The target is a DUF86 domain-containing protein from Cyanobacteriota.

Target sequence: MTAIDDFTRLKHIADACQEALDFIKGITRQELENDRMLSLALVKELEIIGEATNHISSELKNRHPDVSWQDMIGMRNRLVHVYFGINYDIVWQTITENLPILLAQINDILKLDFPQNKSL

Starting minibinder sequence: SGILAPLFEKSDKIVLLSKKKVDYVLAMLKYIIYIAEINYGIESEEYKEIYAFFENFKKELEYYDSLGKDMEVDEKTLEGIIYLAFNYRPQ

Predicted structure:
Amino acid sequence: MTAIDDFTRLKHIADACQEALDFIKGITRQELENDRMLSLALVKELEIIGEATNHISSELKNRHPDVSWQDMIGMRNRLVHVYFGINYDIVWQTITENLPILLAQINDILKLDFPQNKSL
Amino acid sequence: SGILAPLFEKSDKIVLLSKKKVDYVLAMLKYIIYIAEINYGIESEEYKEIYAFFENFKKELEYYDSLGKDMEVDEKTLEGIIYLAFNYRPQ
């Protein structure tokens, strides 16, 4: 098996953040809960973020301690309730309050640690 | 691959997907791809199969977009994508 590097993991996180923010643009908290396909898609974006974060190297994480890496990993566990899973308040709060901050931080890391790679 | 079999079930019924719904389905497919990579690696048949499915899905989307029409998707195929997104987990 070929391992995916930190650069690619960071790109996956940034893309998932941006897509989740795009999906809820102009959407209310009630509309999120009432649209099953939207809510499932958003949960999958957040799960991608958690899985990609889990596979970022310790070396990179130690260089950027201002990022709440452990909160991103733990986010997946908070999204899923034992029996009927989706905590819509947590999903909404994560996307509206946490993801804009995370996206900015990830973009800064990409610029600082991978300056030869152009994101687009 | 047996785990991805739901993607390839066919029916006689077509579902029309609005542009927003297509974007939600694409997000589900990206998740399935990511889980296939984690579970089997990018060199695996499982990863290659779902990635090819995703690329074909995007090409079909481009076709319907060029015609100004909502994308037509087989009902069983759509159910399969949703099923995998809900049930396909890291091991």
């Amino acid at each position: 098996m070929t391992a995916i590097d930190d650069f690619t993991r960071l790109k996956h996180i940034a893309d998932a953040c941006q897509e989740a923010l795009d999906f809820i643009k102009g959407i209310t908290r009630q509309e999120l809960e009432n649209d099953r396909m939207l809510s499932l898609a958003l949960v999958k974006e957040l799960e991608i973020i958690g899985e990609a974060t889990n596979h970022i190297s310790s070396e990179l994480k130690n260089r950027h301690p201002d990022v709440s890496w452990q909160d991103m990993i733990g986010m997946r566990n908070r999204l899923v309730h034992v029996y009927f899973g989706i905590n819509y308040d947590i999903v909404w709060q994560t996307i509206t309050e946490n993801l804009p901050i995370l996206l900015a931080q990830i973009n800064d890391i990409l610029k600082l640690d991978f300056p030869q790679n152009k994101s687009l | 691959s047996g785990i991805l079999a739901p993607l390839f079930e066919k029916s006689d019924k077509i579902v029309l997907l609005s542009k927003k719904k297509v974007d939600y389905v694409l997000a589900m497919l990206k998740y399935i791809i990511y889980i296939a990579e984690i579970n089997y690696g990018i060199e695996s048949e499982e990863y290659k199969e779902i990635y090819a499915f995703f690329e074909n899905f995007k090409k079909e989307l481009e076709y319907y977009d060029s015609l100004g029409k909502d994308m037509e998707v087989d009902e069983k195929t759509l159910e399969g994508i949703i099923y995998l997104a809900f049930n396909y987990r890291p091991q």

All structures here are modeled, and every effect on binding is a prediction drawn from them, not a measurement.

What happens when Y34R puts an arginine into the binder's first helix?

Prediction: Computed binding goes down. Tyr34 hydrogen-bonds to the target's Arg9 and lies against its His12, Glu51 and Ala52, whereas arginine touches only His12, with a hydrogen bond. A positive side chain may be poorly suited to a spot so near the positive Arg9.

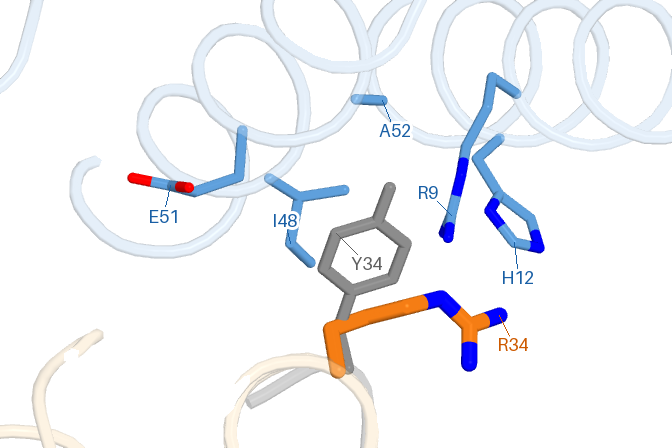
Y34R, with the old side chain in gray, the new one in orange, and target Arg9, His12, Ile48, Glu51 and Ala52 in blue. Each close-up shows one of several predicted models, with close polar atoms joined by dashes; only those that persist from model to model count as bonds in the text.

What does Y24I, earlier in the same helix, do?

Prediction: The change is predicted to be severely damaging. Tyr24 nestles among the target's Phe23, Met37, Leu38 and Ala41, and with isoleucine the model cannot place the binder reliably. The shorter, branched side chain probably cannot fill this hydrophobic patch as the ring does.

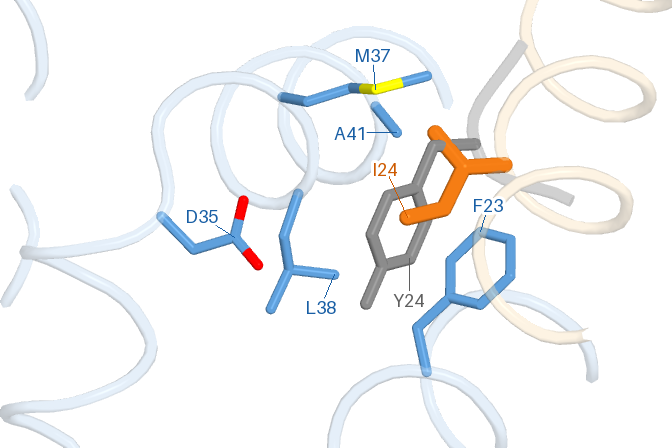
Y24I beside target Phe23, Met37, Leu38 and Ala41.

How does R89K, in the binder's tail loop, compare with the start?

Prediction: Computed binding is about the same. Arg89 has no consistent partner in the starting design, and lysine sits near the target's Lys44. The like charges carry no evident cost, but the change is not kept.

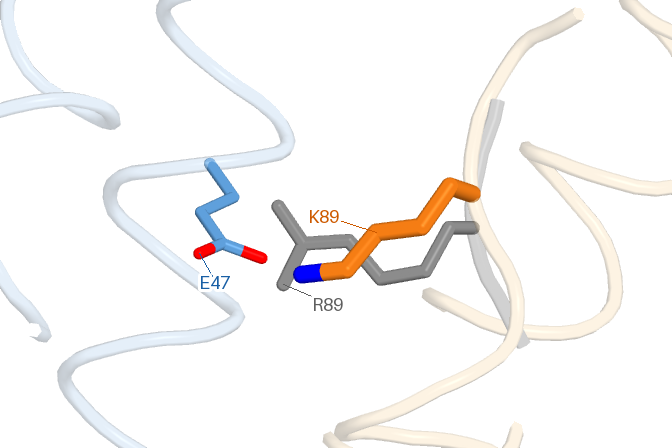
R89K with target Glu47.

Suppose K30H places a histidine in the first helix. What follows?

Prediction: The binder is less likely to bind, by the model. Lys30 forms a salt bridge with the target's Glu19, while histidine only grazes target Glu19 and Ile48. Shorter and mostly uncharged, it presumably cannot replace the ion pair.

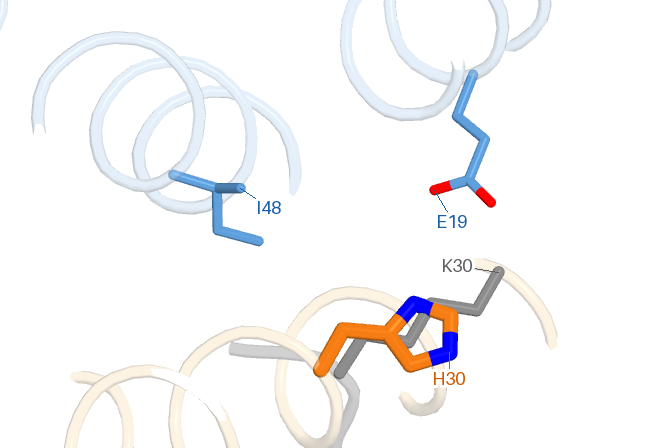
K30H near target Glu19 and Ile48.

What about K20Y, toward the beginning of that helix?

Prediction: Predicted binding is weaker. Lys20 just brushes the target's Ile27, and tyrosine makes no lasting contact. So small a difference does not explain the result.

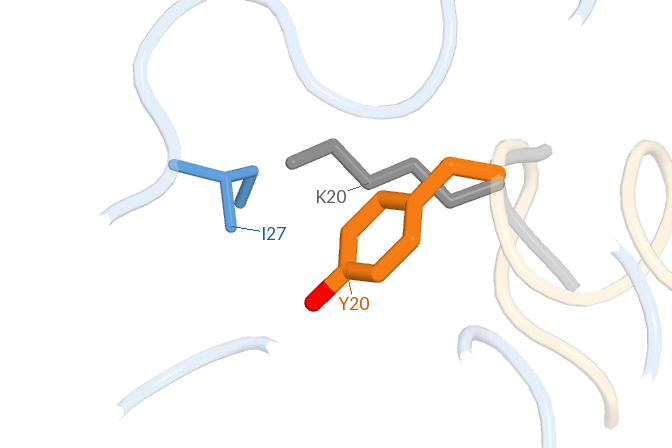
K20Y with target Ile27.

What if K20W and E37Y bring two aromatic rings into the first helix together?

Prediction: Computed binding falls sharply. Before the changes, Lys20 skims target Ile27, and Glu37 rests on target Ile4 while forming a salt bridge with target Arg9. Afterward, no dependable bound arrangement emerges. Losing the salt bridge is a plausible cause, but this step cannot separate the two changes.

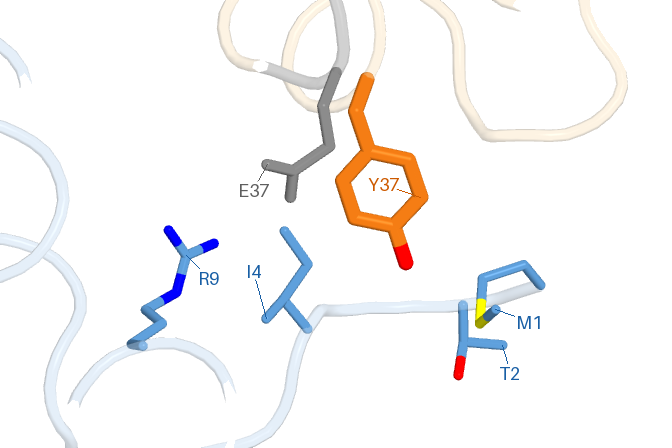
E37Y among target Met1, Thr2, Ile4 and Arg9.

Does Y40F, which removes a hydroxyl late in the first helix, matter?

Prediction: It is predicted to be tolerated, with no real gain. Neither ring is in steady contact with the target, so the hydroxyl has no apparent job at the interface. The binder keeps Tyr40.

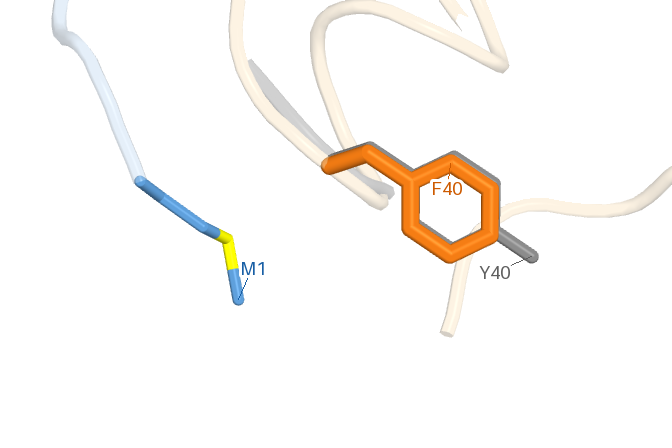
Y40F with target Met1.

And I42S, in the loop that follows?

Prediction: Modeled binding hardly moves. Neither the hydrophobic isoleucine nor the small, polar serine holds a contact with the target in this comparison. The starting design remains the current lead.

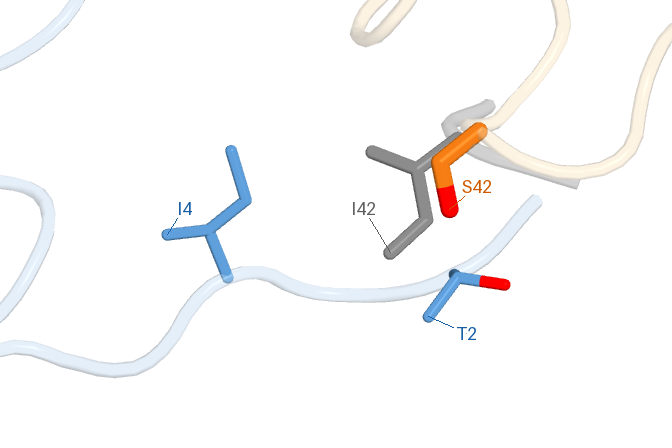
I42S near target Thr2 and Ile4.

What comes of pairing E43L in that loop with F86E in the third helix?

Prediction: Computed binding goes up greatly, and this design becomes the current lead. Binder position 43 has no regular target partner with either side chain. Phe86 leans on the target's Leu40; glutamate preserves that contact and adds a salt bridge to the target's Arg36. The contacts point to position 86, where a polar side chain may suit the charged surroundings, though this step alone cannot assign the credit.

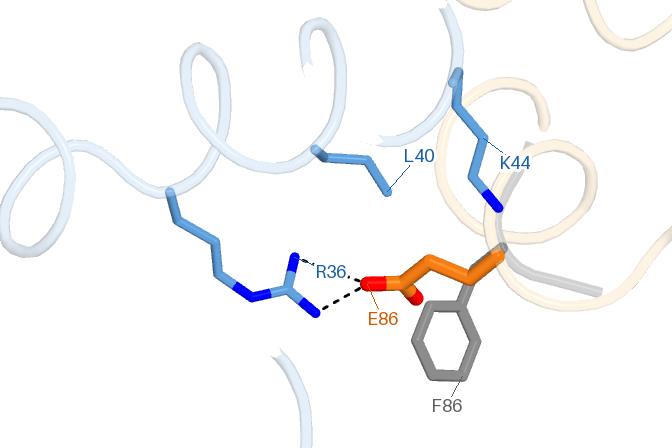
F86E beside target Arg36, Leu40 and Lys44.

How does the current lead respond to K21Q in the first helix?

Prediction: Predicted binding is essentially unchanged. Lysine and glutamine both lie against the target's Met37, which suggests that this contact uses the side chain's carbon stretch and has little need of charge. Lys21 stays.

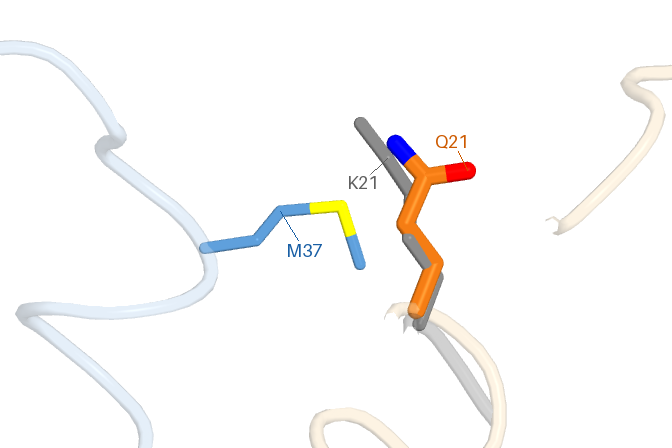
K21Q with target Met37.

What happens when Y34E in the first helix is combined with I82Y in the third?

Prediction: The pair is about as likely to bind as the current lead, by the model, and is not adopted. Glu34 trades tyrosine's contacts, including the hydrogen bond to target Arg9, for packing against target Ile48. Ile82 scarcely reaches target Arg36 and Leu40, whereas Tyr82 settles on target Met37 and Leu40. Meanwhile, binder Met28 shifts from target Met37 to Ala41, and binder Tyr31 loses its hydrogen bond to target Glu47. Gains and losses may cancel, but neither change is tested alone.

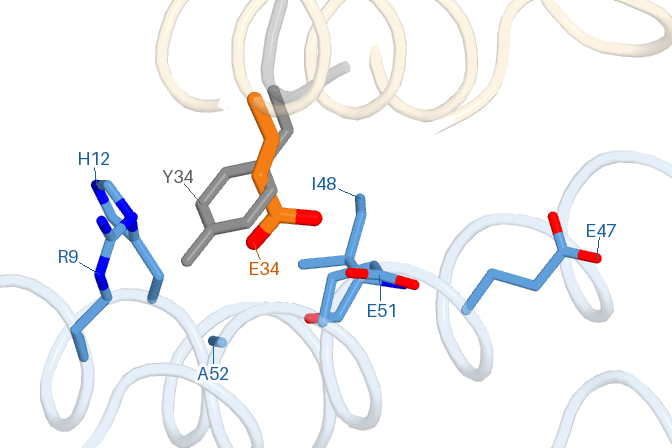
Y34E among target Arg9, His12, Glu47, Ile48, Glu51 and Ala52.

What is the effect of Y88L in the tail loop?

Prediction: Computed binding holds level. Neither tyrosine nor leucine engages the target consistently, so the ring seems to matter little here. The change is set aside.

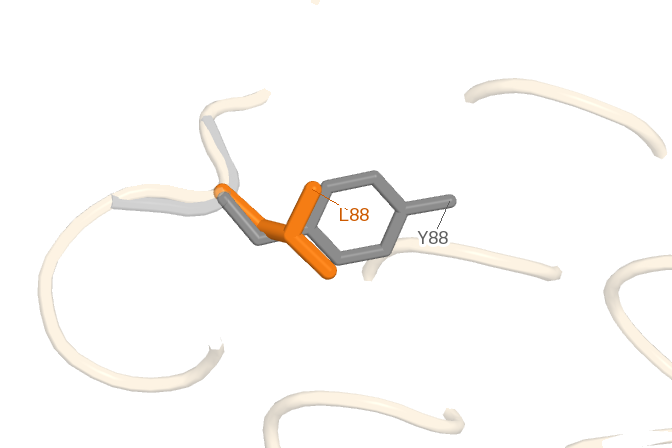
Y88L, with no target residue close enough to be drawn.

What if L43E restores the loop's original glutamate while Glu86 stays?

Prediction: The reversal is predicted to be tolerated, with little effect either way. Position 43 still has no stable target contact, although binder Arg89 is no longer close to the like charge of target Lys44. This step isolates F86E as the source of the earlier large gain. The current lead retains Leu43.

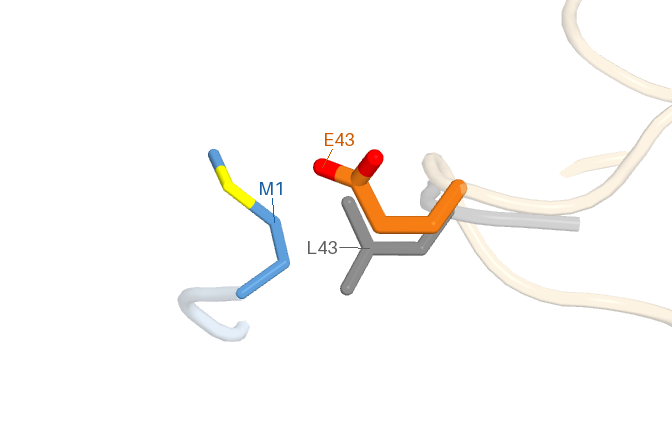
L43E with target Met1.

How do K30G and E37D, both in the first helix, fare together?

Prediction: Predicted binding is much weaker. Glycine gives up the salt bridge to target Glu19. Aspartate keeps the negative charge but, one carbon shorter, loses hold of target Arg9 and Ile4. A new hydrogen bond from binder Tyr34 to the backbone of target Ala52 does not compensate. Reach appears to matter along with charge, and glycine may also loosen the helix, but each change's share is unknown.

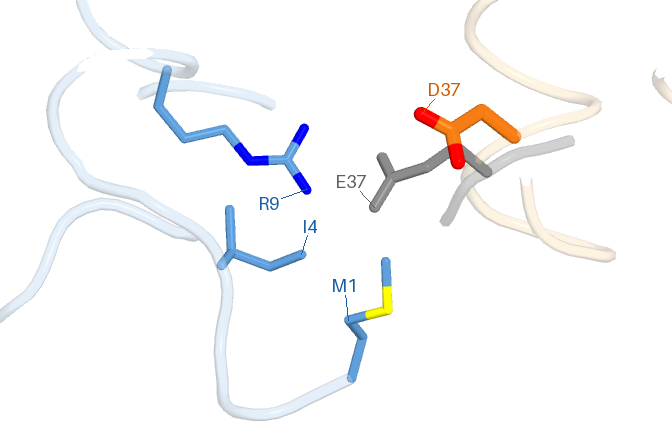
E37D near target Met1, Ile4 and Arg9.

What does E86Q, swapping an acid for an amide in the third helix, do?

Prediction: Computed binding stays about where it is, and Glu86 is kept. Glutamine still rests against target Leu40 but forms no salt bridge with target Arg36. That bridge therefore looks dispensable. The advantage over phenylalanine may instead come from a slimmer, flexible side chain with a polar tip.

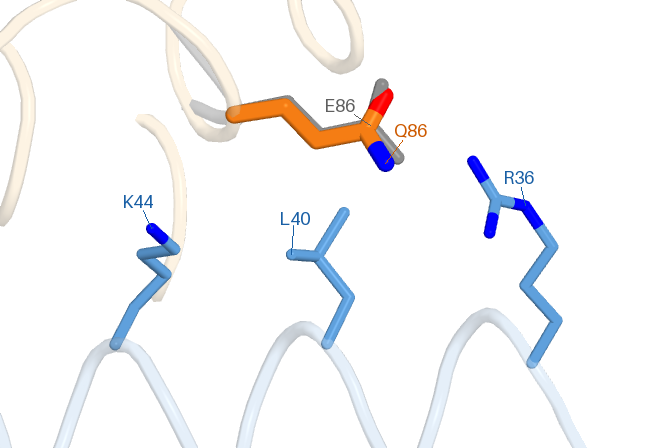
E86Q beside target Arg36, Leu40 and Lys44.

What happens when Y34M puts a methionine into the first helix?

Prediction: The change is predicted to be advantageous and joins the current lead. Methionine gives up tyrosine's hydrogen bond to target Arg9 and its contacts with target His12 and Ala52, but keeps target Glu51 and gains target Ile48. A flexible, nonpolar chain may fit this isoleucine better. Glu34 also reaches Ile48, without a net gain, perhaps because it brings a negative charge near Glu51, although the accompanying I82Y clouds that comparison.

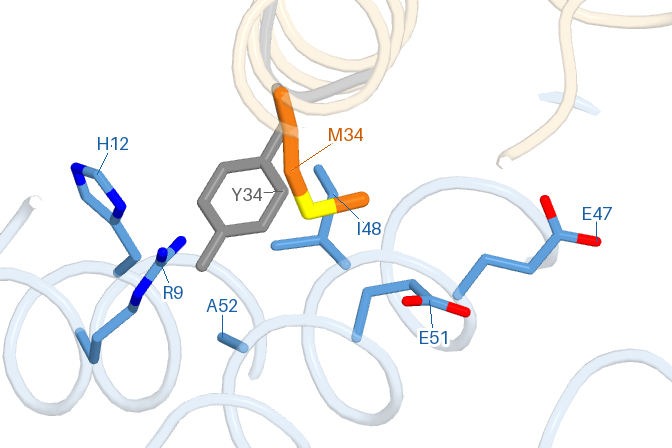
Y34M among target Arg9, His12, Glu47, Ile48, Glu51 and Ala52.

The best design overall carries Y34M, E43L and F86E. Its predicted binding is far stronger than the start's, and its interface is modeled with confidence.

Final sequence: SGILAPLFEKSDKIVLLSKKKVDYVLAMLKYIIMIAEINYGILSEEYKEIYAFFENFKKELEYYDSLGKDMEVDEKTLEGIIYLAENYRPQ

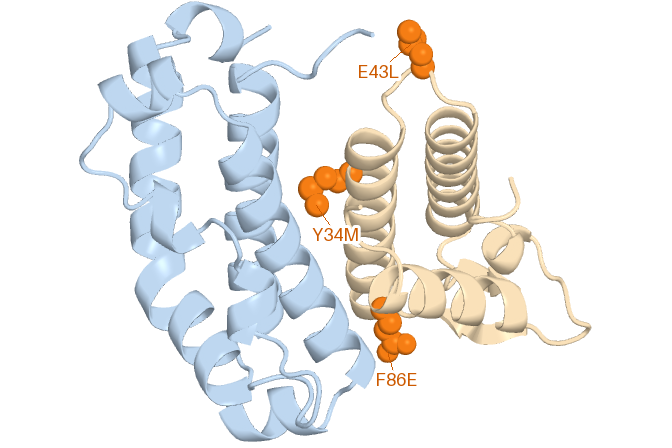
The final complex, with the target in pale blue, the binder in pale orange, and side chains that differ from the start as orange spheres.

So what does this target want from a binder? The predictions favor a first helix that combines hydrophobic packing with long, charged side chains. At binder position 24 they favor an aromatic ring, against target Phe23, Met37, Leu38 and Ala41, and at position 34 a flexible, nonpolar chain, against target Ile48. Binder Lys30 and Glu37 supply the charge and reach to pair with target Glu19 and Arg9, respectively. Binder Tyr31 also sits within the interface, touching target Lys44, Glu47 and Ile48, though no step varies it. On the third helix, position 86 does better with glutamate or glutamine than with phenylalanine beside target Leu40.

The changes tried at binder positions 21, 40, 42, 43, 88 and 89 make little predicted difference. The predictions argue against isoleucine at 24, arginine at 34, histidine at 30 and tyrosine at 20, and against combinations that remove the salt bridges made by Lys30 or Glu37.